How does a binder grip a surface where greasy side chains sit among charges of both signs? That is the problem posed by this site on a BolA family protein from Candidatus Bealeia paramacronuclearis. Its helical part mixes isoleucine and tyrosine with arginines and glutamates, and beside it lies a strand. Covering nonpolar surface generally helps binding, but polar groups that lose their water need new partners.

The target sequence is: MKKIHSKMPMREKIEKKLKTALDPQSLEVIDESHLHQGHSGSKSSGETHYFVRIGSAVFKNMNRIQQHRKVYEVLERELQSGVHALRIEVIAEA

The starting binder is a nanobody of 117 residues: QVQLVESGGGLVQPGGSLRLSCAASRSISNKFLVGWYRQAPGKERESVASHFSDGSIKYADSVKGRFTISRDNAKNTVYLQMNSLKPEDTAVYYCTTVNLDSGERSWGQGTQVTVSS

Modelled complex:
């Protein structure tokens, strides 16, 4: 059976994977590809540079490196296939 | 931006060893991630080994116990020691770094490793 959803935009794919894996209380996923013209990926389609702002109880007792590593592990396939840069801001729990 | 140049690839028999080097144009001591990826003909690029700035290391299951990533911060160089090589390790090997704050990833041009009898 063909899946029509295989054409899902990369931003939506990232958003859904982070929601599923990390159950965030706060999540923004922003395509920043337009800000990086002149990089090797700028001549291809967009969807190469993303900013993730995320808050999740999963990050409790993690330092910044552990937090970033956790996000990179969730998005391993996306980072191997099309995403060239992933900027991350982890929102502390208030 | 970091310029990365790989070396050390070549032709080796099964069971042999190679050591790959990756020279960086700037300091790697404070990069979030330095690591190695590989791409075999007809396959997608895959992670092989990652060395994180907190000292932690991750290996792909297929190379664990056979490959060792290390670095020499004084020389801005990352190494991949590959032992007990198998034909399925044949690929172009790429060095990569990731900046923590910008998230920017840099790639080298790759070095060919061929494992064949």

Numbering runs sequentially along each chain and follows no antibody scheme. All structures and binding effects here come from computation, and only experiments could confirm them.

At the start, the binder's Phe32, in CDR1, lies against target Ile65, His68, Arg69 and Tyr72. CDR2 gathers around target Ile65 and Arg69, with its Lys58 reaching target Glu76. CDR3 meets target Arg64, Ile65 and His68 and the backbone of Leu86. Each round makes two replacements in the template, meaning the best design so far, so an outcome belongs to the pair.

Round 1 makes F52W and S56T in CDR2, and computed binding goes up. Phe52 touches only target Arg69, whereas the larger Trp52 spans Arg69 and Tyr72. Thr56 rests against Arg69 without the hydrogen bond that serine made. The binder also settles differently, and its Glu44, Asp54 and Lys58 form salt bridges with target Arg77, Arg69 and Glu73, respectively. Broader aromatic contact and better charge pairing may both contribute. This design becomes the template.

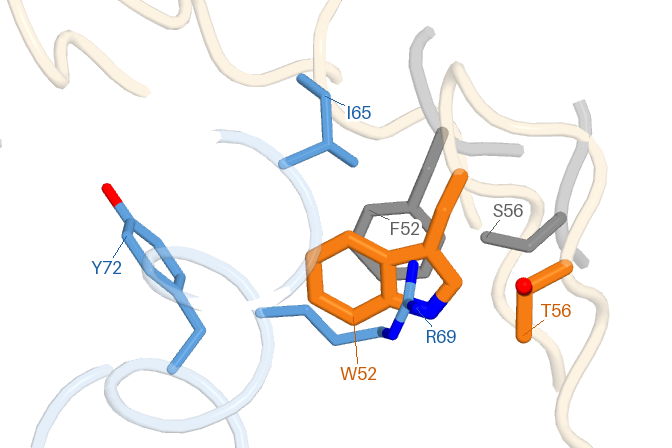
F52W and S56T near target Ile65, Arg69 and Tyr72, with old side chains in gray, new ones in orange and target residues in blue. Dashes in these pictures mark polar contacts in a single prediction; a bond that most other predictions lack is treated as absent in the text.

Round 2 pairs F32Y with W52F, and the predicted effect is strongly negative. Neither new ring keeps a lasting hold on the target helix. The binder moves, and its Leu100 leaves target Arg64 and His68. An added hydroxyl at one position and a smaller ring at the other plausibly loosen the shared grip around target Arg69 and Tyr72. The template stays as it is.

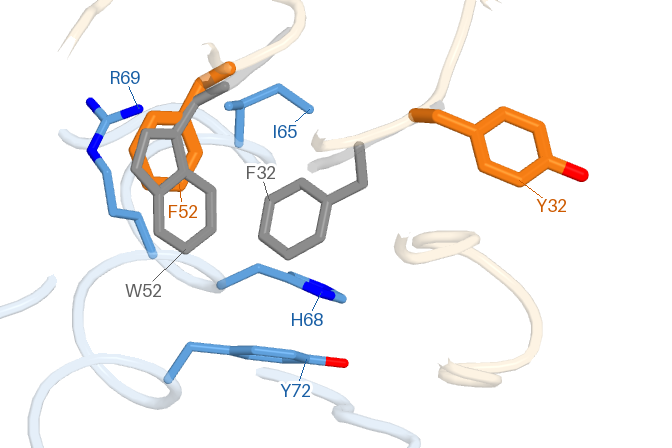
W52F and F32Y beside target Ile65, His68, Arg69 and Tyr72.

Round 3, with K58R and N99E, is computed to be favorable. In CDR2, Arg58 keeps the salt bridge to target Glu73, although it also approaches the like charge of target Arg69. Position 99, in CDR3, has no consistent target partner before or after. The contacts do not explain the gain, though an extra negative charge might suit the site's arginines from a distance. Both replacements join the template.

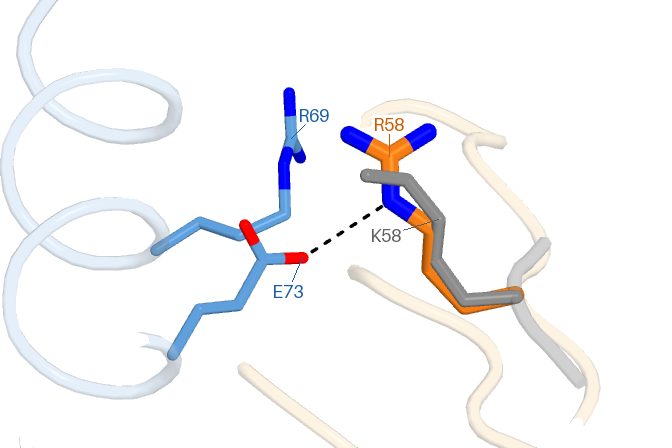
K58R with target Arg69 and Glu73.

In round 4, T56Y and L100W send computed binding down. Tyr56 still lies against target Arg69, and Trp100 meets the same target residues as leucine: Arg64, Ile65 and His68. The larger rings find no new partners, while the binder's Phe32 loses Arg69, so extra bulk may disturb the neighboring fit. Neither replacement is kept.

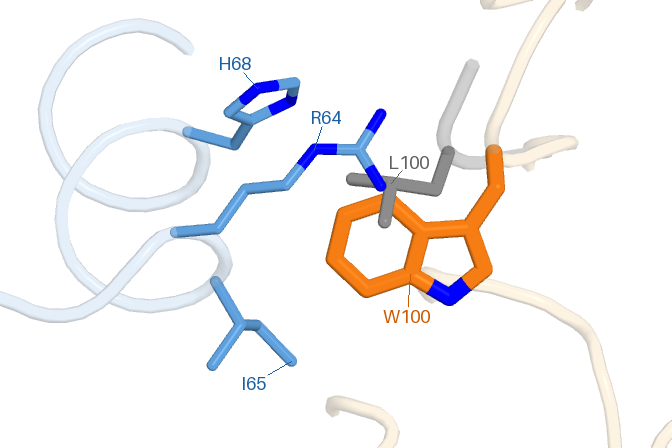
L100W against target Arg64, Ile65 and His68.

Round 5 brings G103L and R105Q into CDR3, and computed binding drops sharply. Gly103 forms a main-chain hydrogen bond with target Leu86, which leucine exchanges for simple contact. Gln105 preserves the backbone bond to target His84 and adds another hydrogen bond there, yet the binder's Leu100 comes away from the helix. Glycine may permit a loop shape that serves strand and helix together. The pair is dropped.

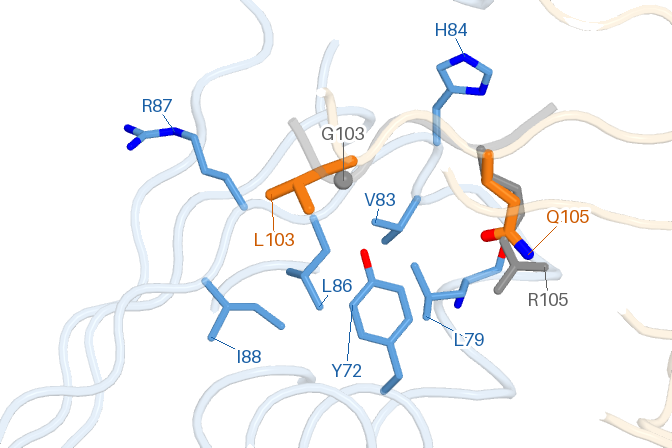
G103L and R105Q among target residues including Tyr72, His84, Leu86 and Arg87.

For L100Y and D101N, in round 6, the predicted effect is negative. Tyr100 gains a hydrogen bond to target Arg64 but gives up His68. Asn101 has nearly the shape of aspartate without its charge, and the salt bridge to Arg64 fades to a glancing contact. The new hydrogen bond seems too little compensation, and the template is unchanged.

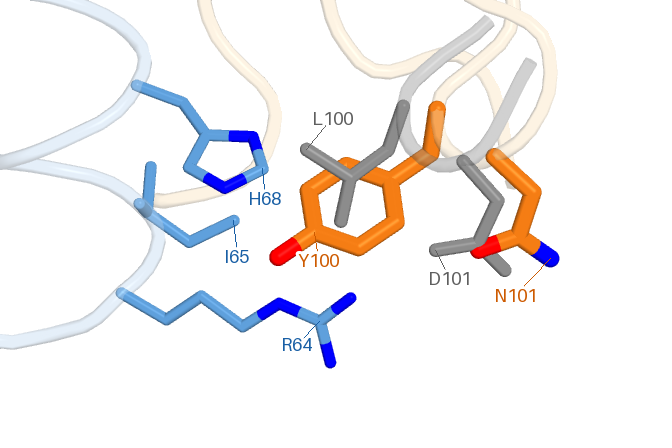
L100Y and D101N near target Arg64, Ile65 and His68.

Round 7 combines D54A with D101Y and is computed to be highly unfavorable. Two salt bridges disappear, from Asp54 to target Arg69 and from Asp101 to target Arg64. Tyr101 does lie against the helix, and the repositioned binder gains contacts with target Glu76, Leu79 and Gln80. However, its Phe32 loses Ile65 and His68, and its Glu44 loses Arg77. New contacts apparently cannot make up for these losses, so the variant is set aside.

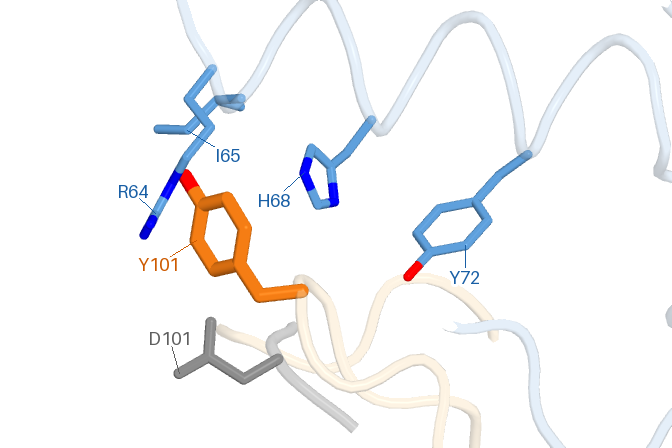
D101Y with target Arg64, Ile65, His68 and Tyr72.

With D101G and R105Y in round 8, computed binding goes down steeply. Glycine cannot pair with target Arg64 and only grazes Arg87. Tyr105 retains the backbone bond to target His84 and reaches Tyr72, while the binder's framework Arg45 loses a hydrogen bond to target Gln80. The missing carboxylate is again a likely contributor. The template stands.

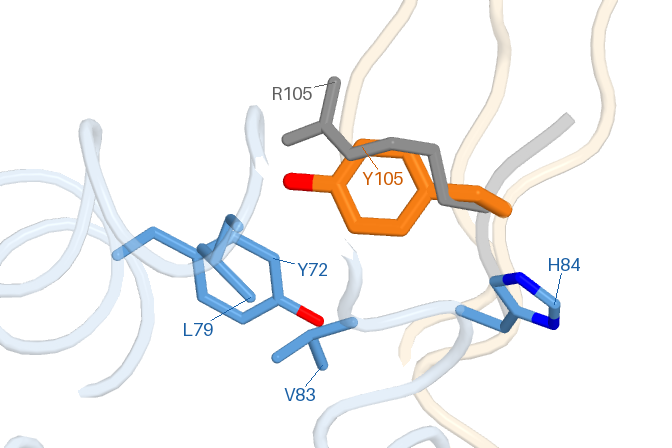
R105Y beside target Tyr72, Leu79, Val83 and His84.

Round 9 tries F32Y and S102D, with a large negative predicted effect. Tyr32 holds target Ile65 and His68 but loses Arg69 and Tyr72, and the binder's Leu100 slips off Ile65. Residue 102 only skims the target strand, as serine or as aspartate. Suspicion therefore falls on the tyrosine hydroxyl, which may be hard to accommodate against the helix. Neither change is carried forward.

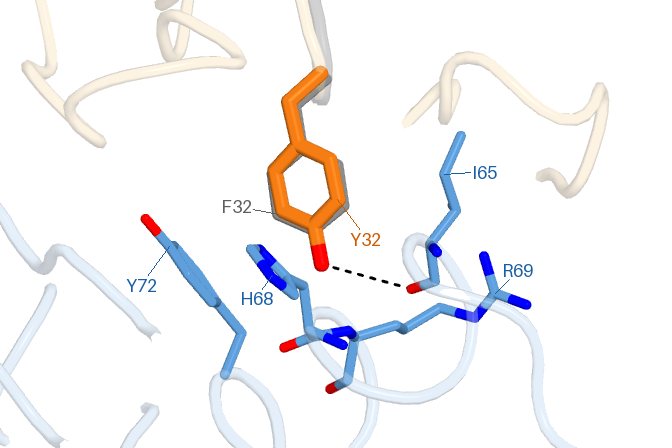
F32Y against target Ile65, His68, Arg69 and Tyr72.

D101E and G103L, in round 10, are computed to be very unfavorable. No reliable bound arrangement emerges, so the fate of the salt bridge to target Arg64 and the backbone bond to target Leu86 cannot be read. Glutamate keeps the charge but lengthens its reach, and leucine restricts the backbone. Either could upset the loop, and the template is retained.

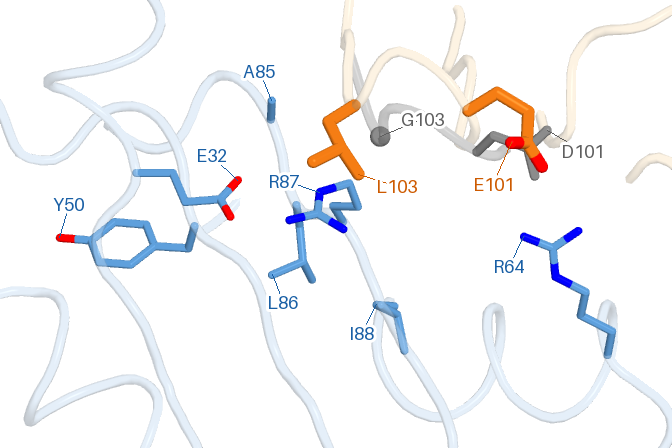
G103L and D101E, with the variant overlaid on the earlier design's pose, near target residues including Arg64, Ala85, Leu86 and Arg87.

Round 11 makes L100Y and E104R, and computed binding falls. Tyr100 again trades target His68 for a hydrogen bond to Arg64. The template's Glu104 hydrogen-bonds to target His49 and rests on Ala85, whereas the longer, positive Arg104 only brushes that region. Both changes remove a contact that may matter, and neither is adopted.

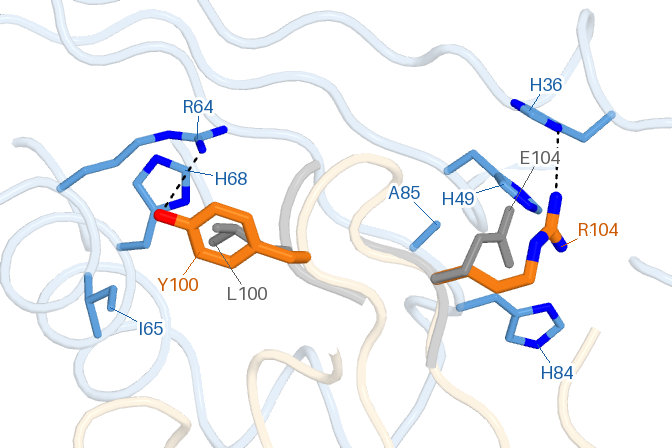
L100Y and E104R among target residues including His49, Arg64, His68 and Ala85.

In round 12, W52F and E104S have a negative predicted effect. Phe52 keeps target Arg69 but no longer reaches Tyr72, and serine appears too short for target His49 and Ala85. The binder's Thr56 gains a hydrogen bond to Arg69, but its Arg45 and Arg105 lose theirs to target Gln80 and His84. The template keeps its larger side chains.

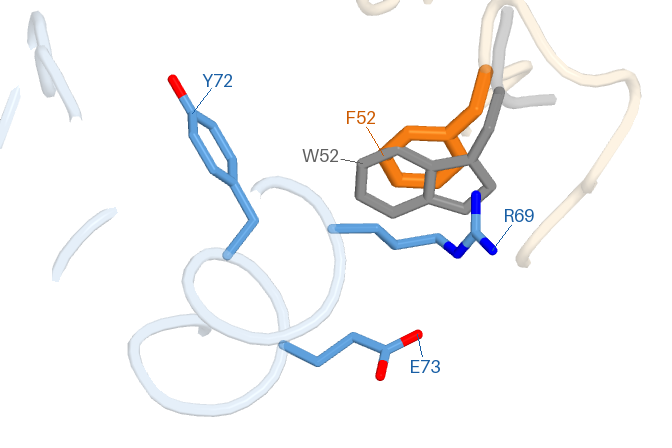
W52F near target Arg69, Tyr72 and Glu73.

Round 13 introduces S53D and R105G, and computed binding goes far down. Ser53 lightly touches target Ile65, while Asp53 forms a salt bridge with Arg69. Gly105 still makes the backbone bond to target His84. Yet the binder reorients, and its Phe32 and Asp54 both leave Ile65. An attractive local contact can thus accompany a poorer modelled fit overall. The pair is discarded.

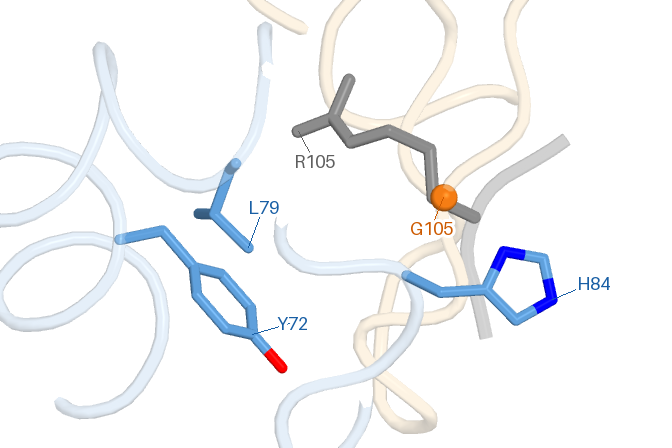
R105G with target Tyr72, Leu79 and His84.

Round 14, with S53T and R58S in CDR2, is computed to be unfavorable. Threonine's extra methyl group comes with fuller contact to target Ile65. Ser58 escapes the like charge of target Arg69 but forfeits the salt bridge to Glu73, which suggests that the bridge is worth more than the repulsion costs. The template does not change.

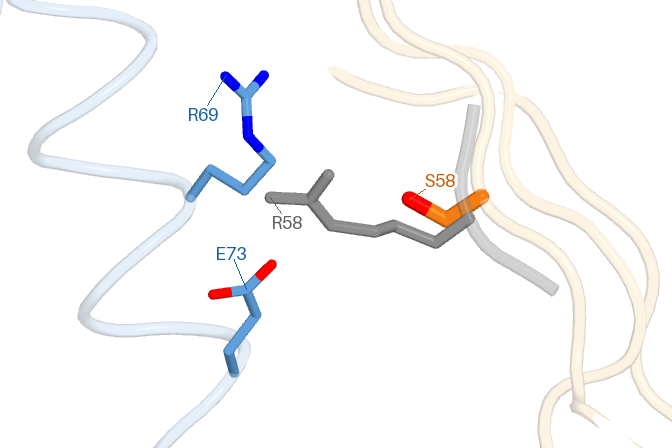
R58S beside target Arg69 and Glu73.

W52Y and T56Y, in round 15, leave computed binding about level. Both tyrosines lean on target Arg69. Position 52 loses target Tyr72, while the binder's Arg58 no longer sits close to Arg69, so losses and gains may cancel. Tryptophan seems dispensable in this combination, but without a predicted gain the template remains.

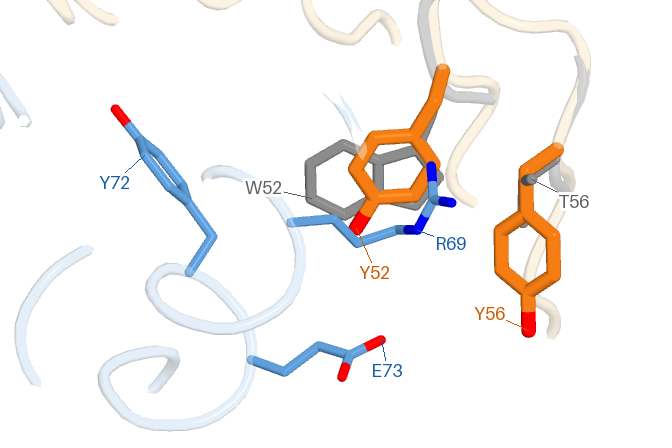
W52Y and T56Y near target Arg69, Tyr72 and Glu73.

Round 16 pairs F32I with E104Q, and computed binding declines. Ile32 keeps target Ile65 and His68 but falls short of Arg69 and Tyr72, suggesting that nonpolar character alone does not replace the ring. Neutral Gln104 loses the hydrogen bond to target His49 and retains only faint contacts. Both replacements are left behind.

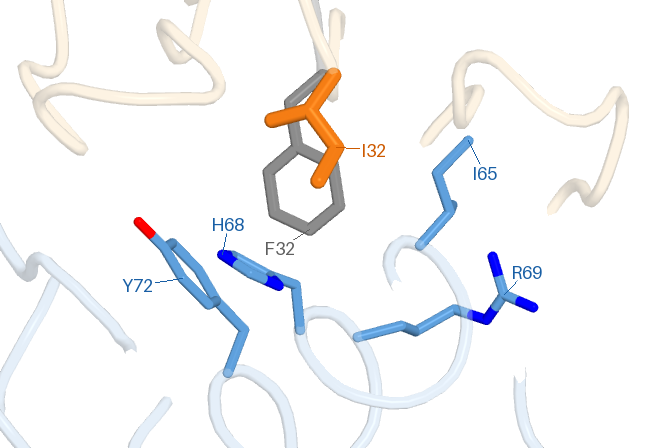
F32I against target Ile65, His68, Arg69 and Tyr72.

For F32Y and R105L in round 17, the predicted effect is strongly negative. Of phenylalanine's target partners, Tyr32 retains only Ile65, a residue that the binder's Leu100 now loses. Leu105 keeps the backbone bond and adds contact with target His84 and Ala85, apparently too little to offset the loosened hold on the helix. The template is kept.

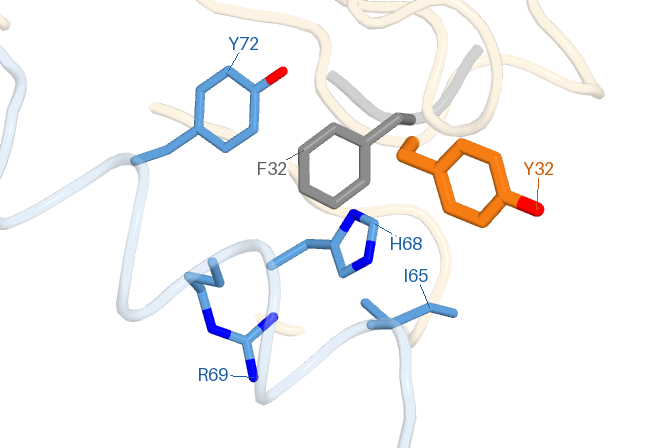
F32Y with target Ile65, His68, Arg69 and Tyr72.

The best design is therefore the template from round 3, carrying F52W, S56T, K58R and N99E. Its computed binding is far better than that of the starting nanobody, and its interface is predicted with moderate confidence.

Its sequence is: QVQLVESGGGLVQPGGSLRLSCAASRSISNKFLVGWYRQAPGKERESVASHWSDGTIRYADSVKGRFTISRDNAKNTVYLQMNSLKPEDTAVYYCTTVELDSGERSWGQGTQVTVSS

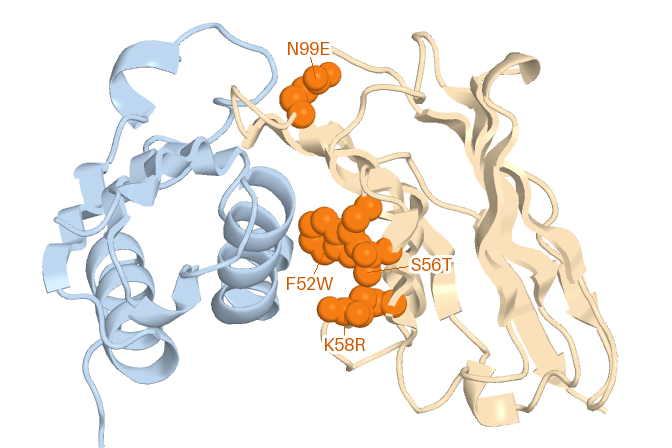
The whole final complex, with the target in pale blue, the binder in pale orange and side chains that differ from the start as orange spheres.

What the predictions favor, bearing in mind that every replacement is tested with a partner, is a fitted nonpolar cover for the target helix from Arg64 to Tyr72. On the binder this means phenylalanine at 32, leucine at 100 and an aromatic ring at 52, where tryptophan serves well and tyrosine is comparable alongside Tyr56. Around that cover they favor complementary charges: binder Asp101 with target Arg64, Asp54 with Arg69, Arg58 with Glu73 and Glu44 with Arg77.

Near the target strand, the predictions favor the binder's Gly103 for its backbone bond to Leu86, and Glu104 for its bond to His49. They also favor Arg105, although the contacts do not say why, since its backbone bond to target His84 survives every replacement at that position. The changes to avoid, as computed, are tyrosine or isoleucine at 32, large rings at 100, bulk at 103, and giving up Asp101, Glu104 or Arg105, even when the substitute offers a new contact.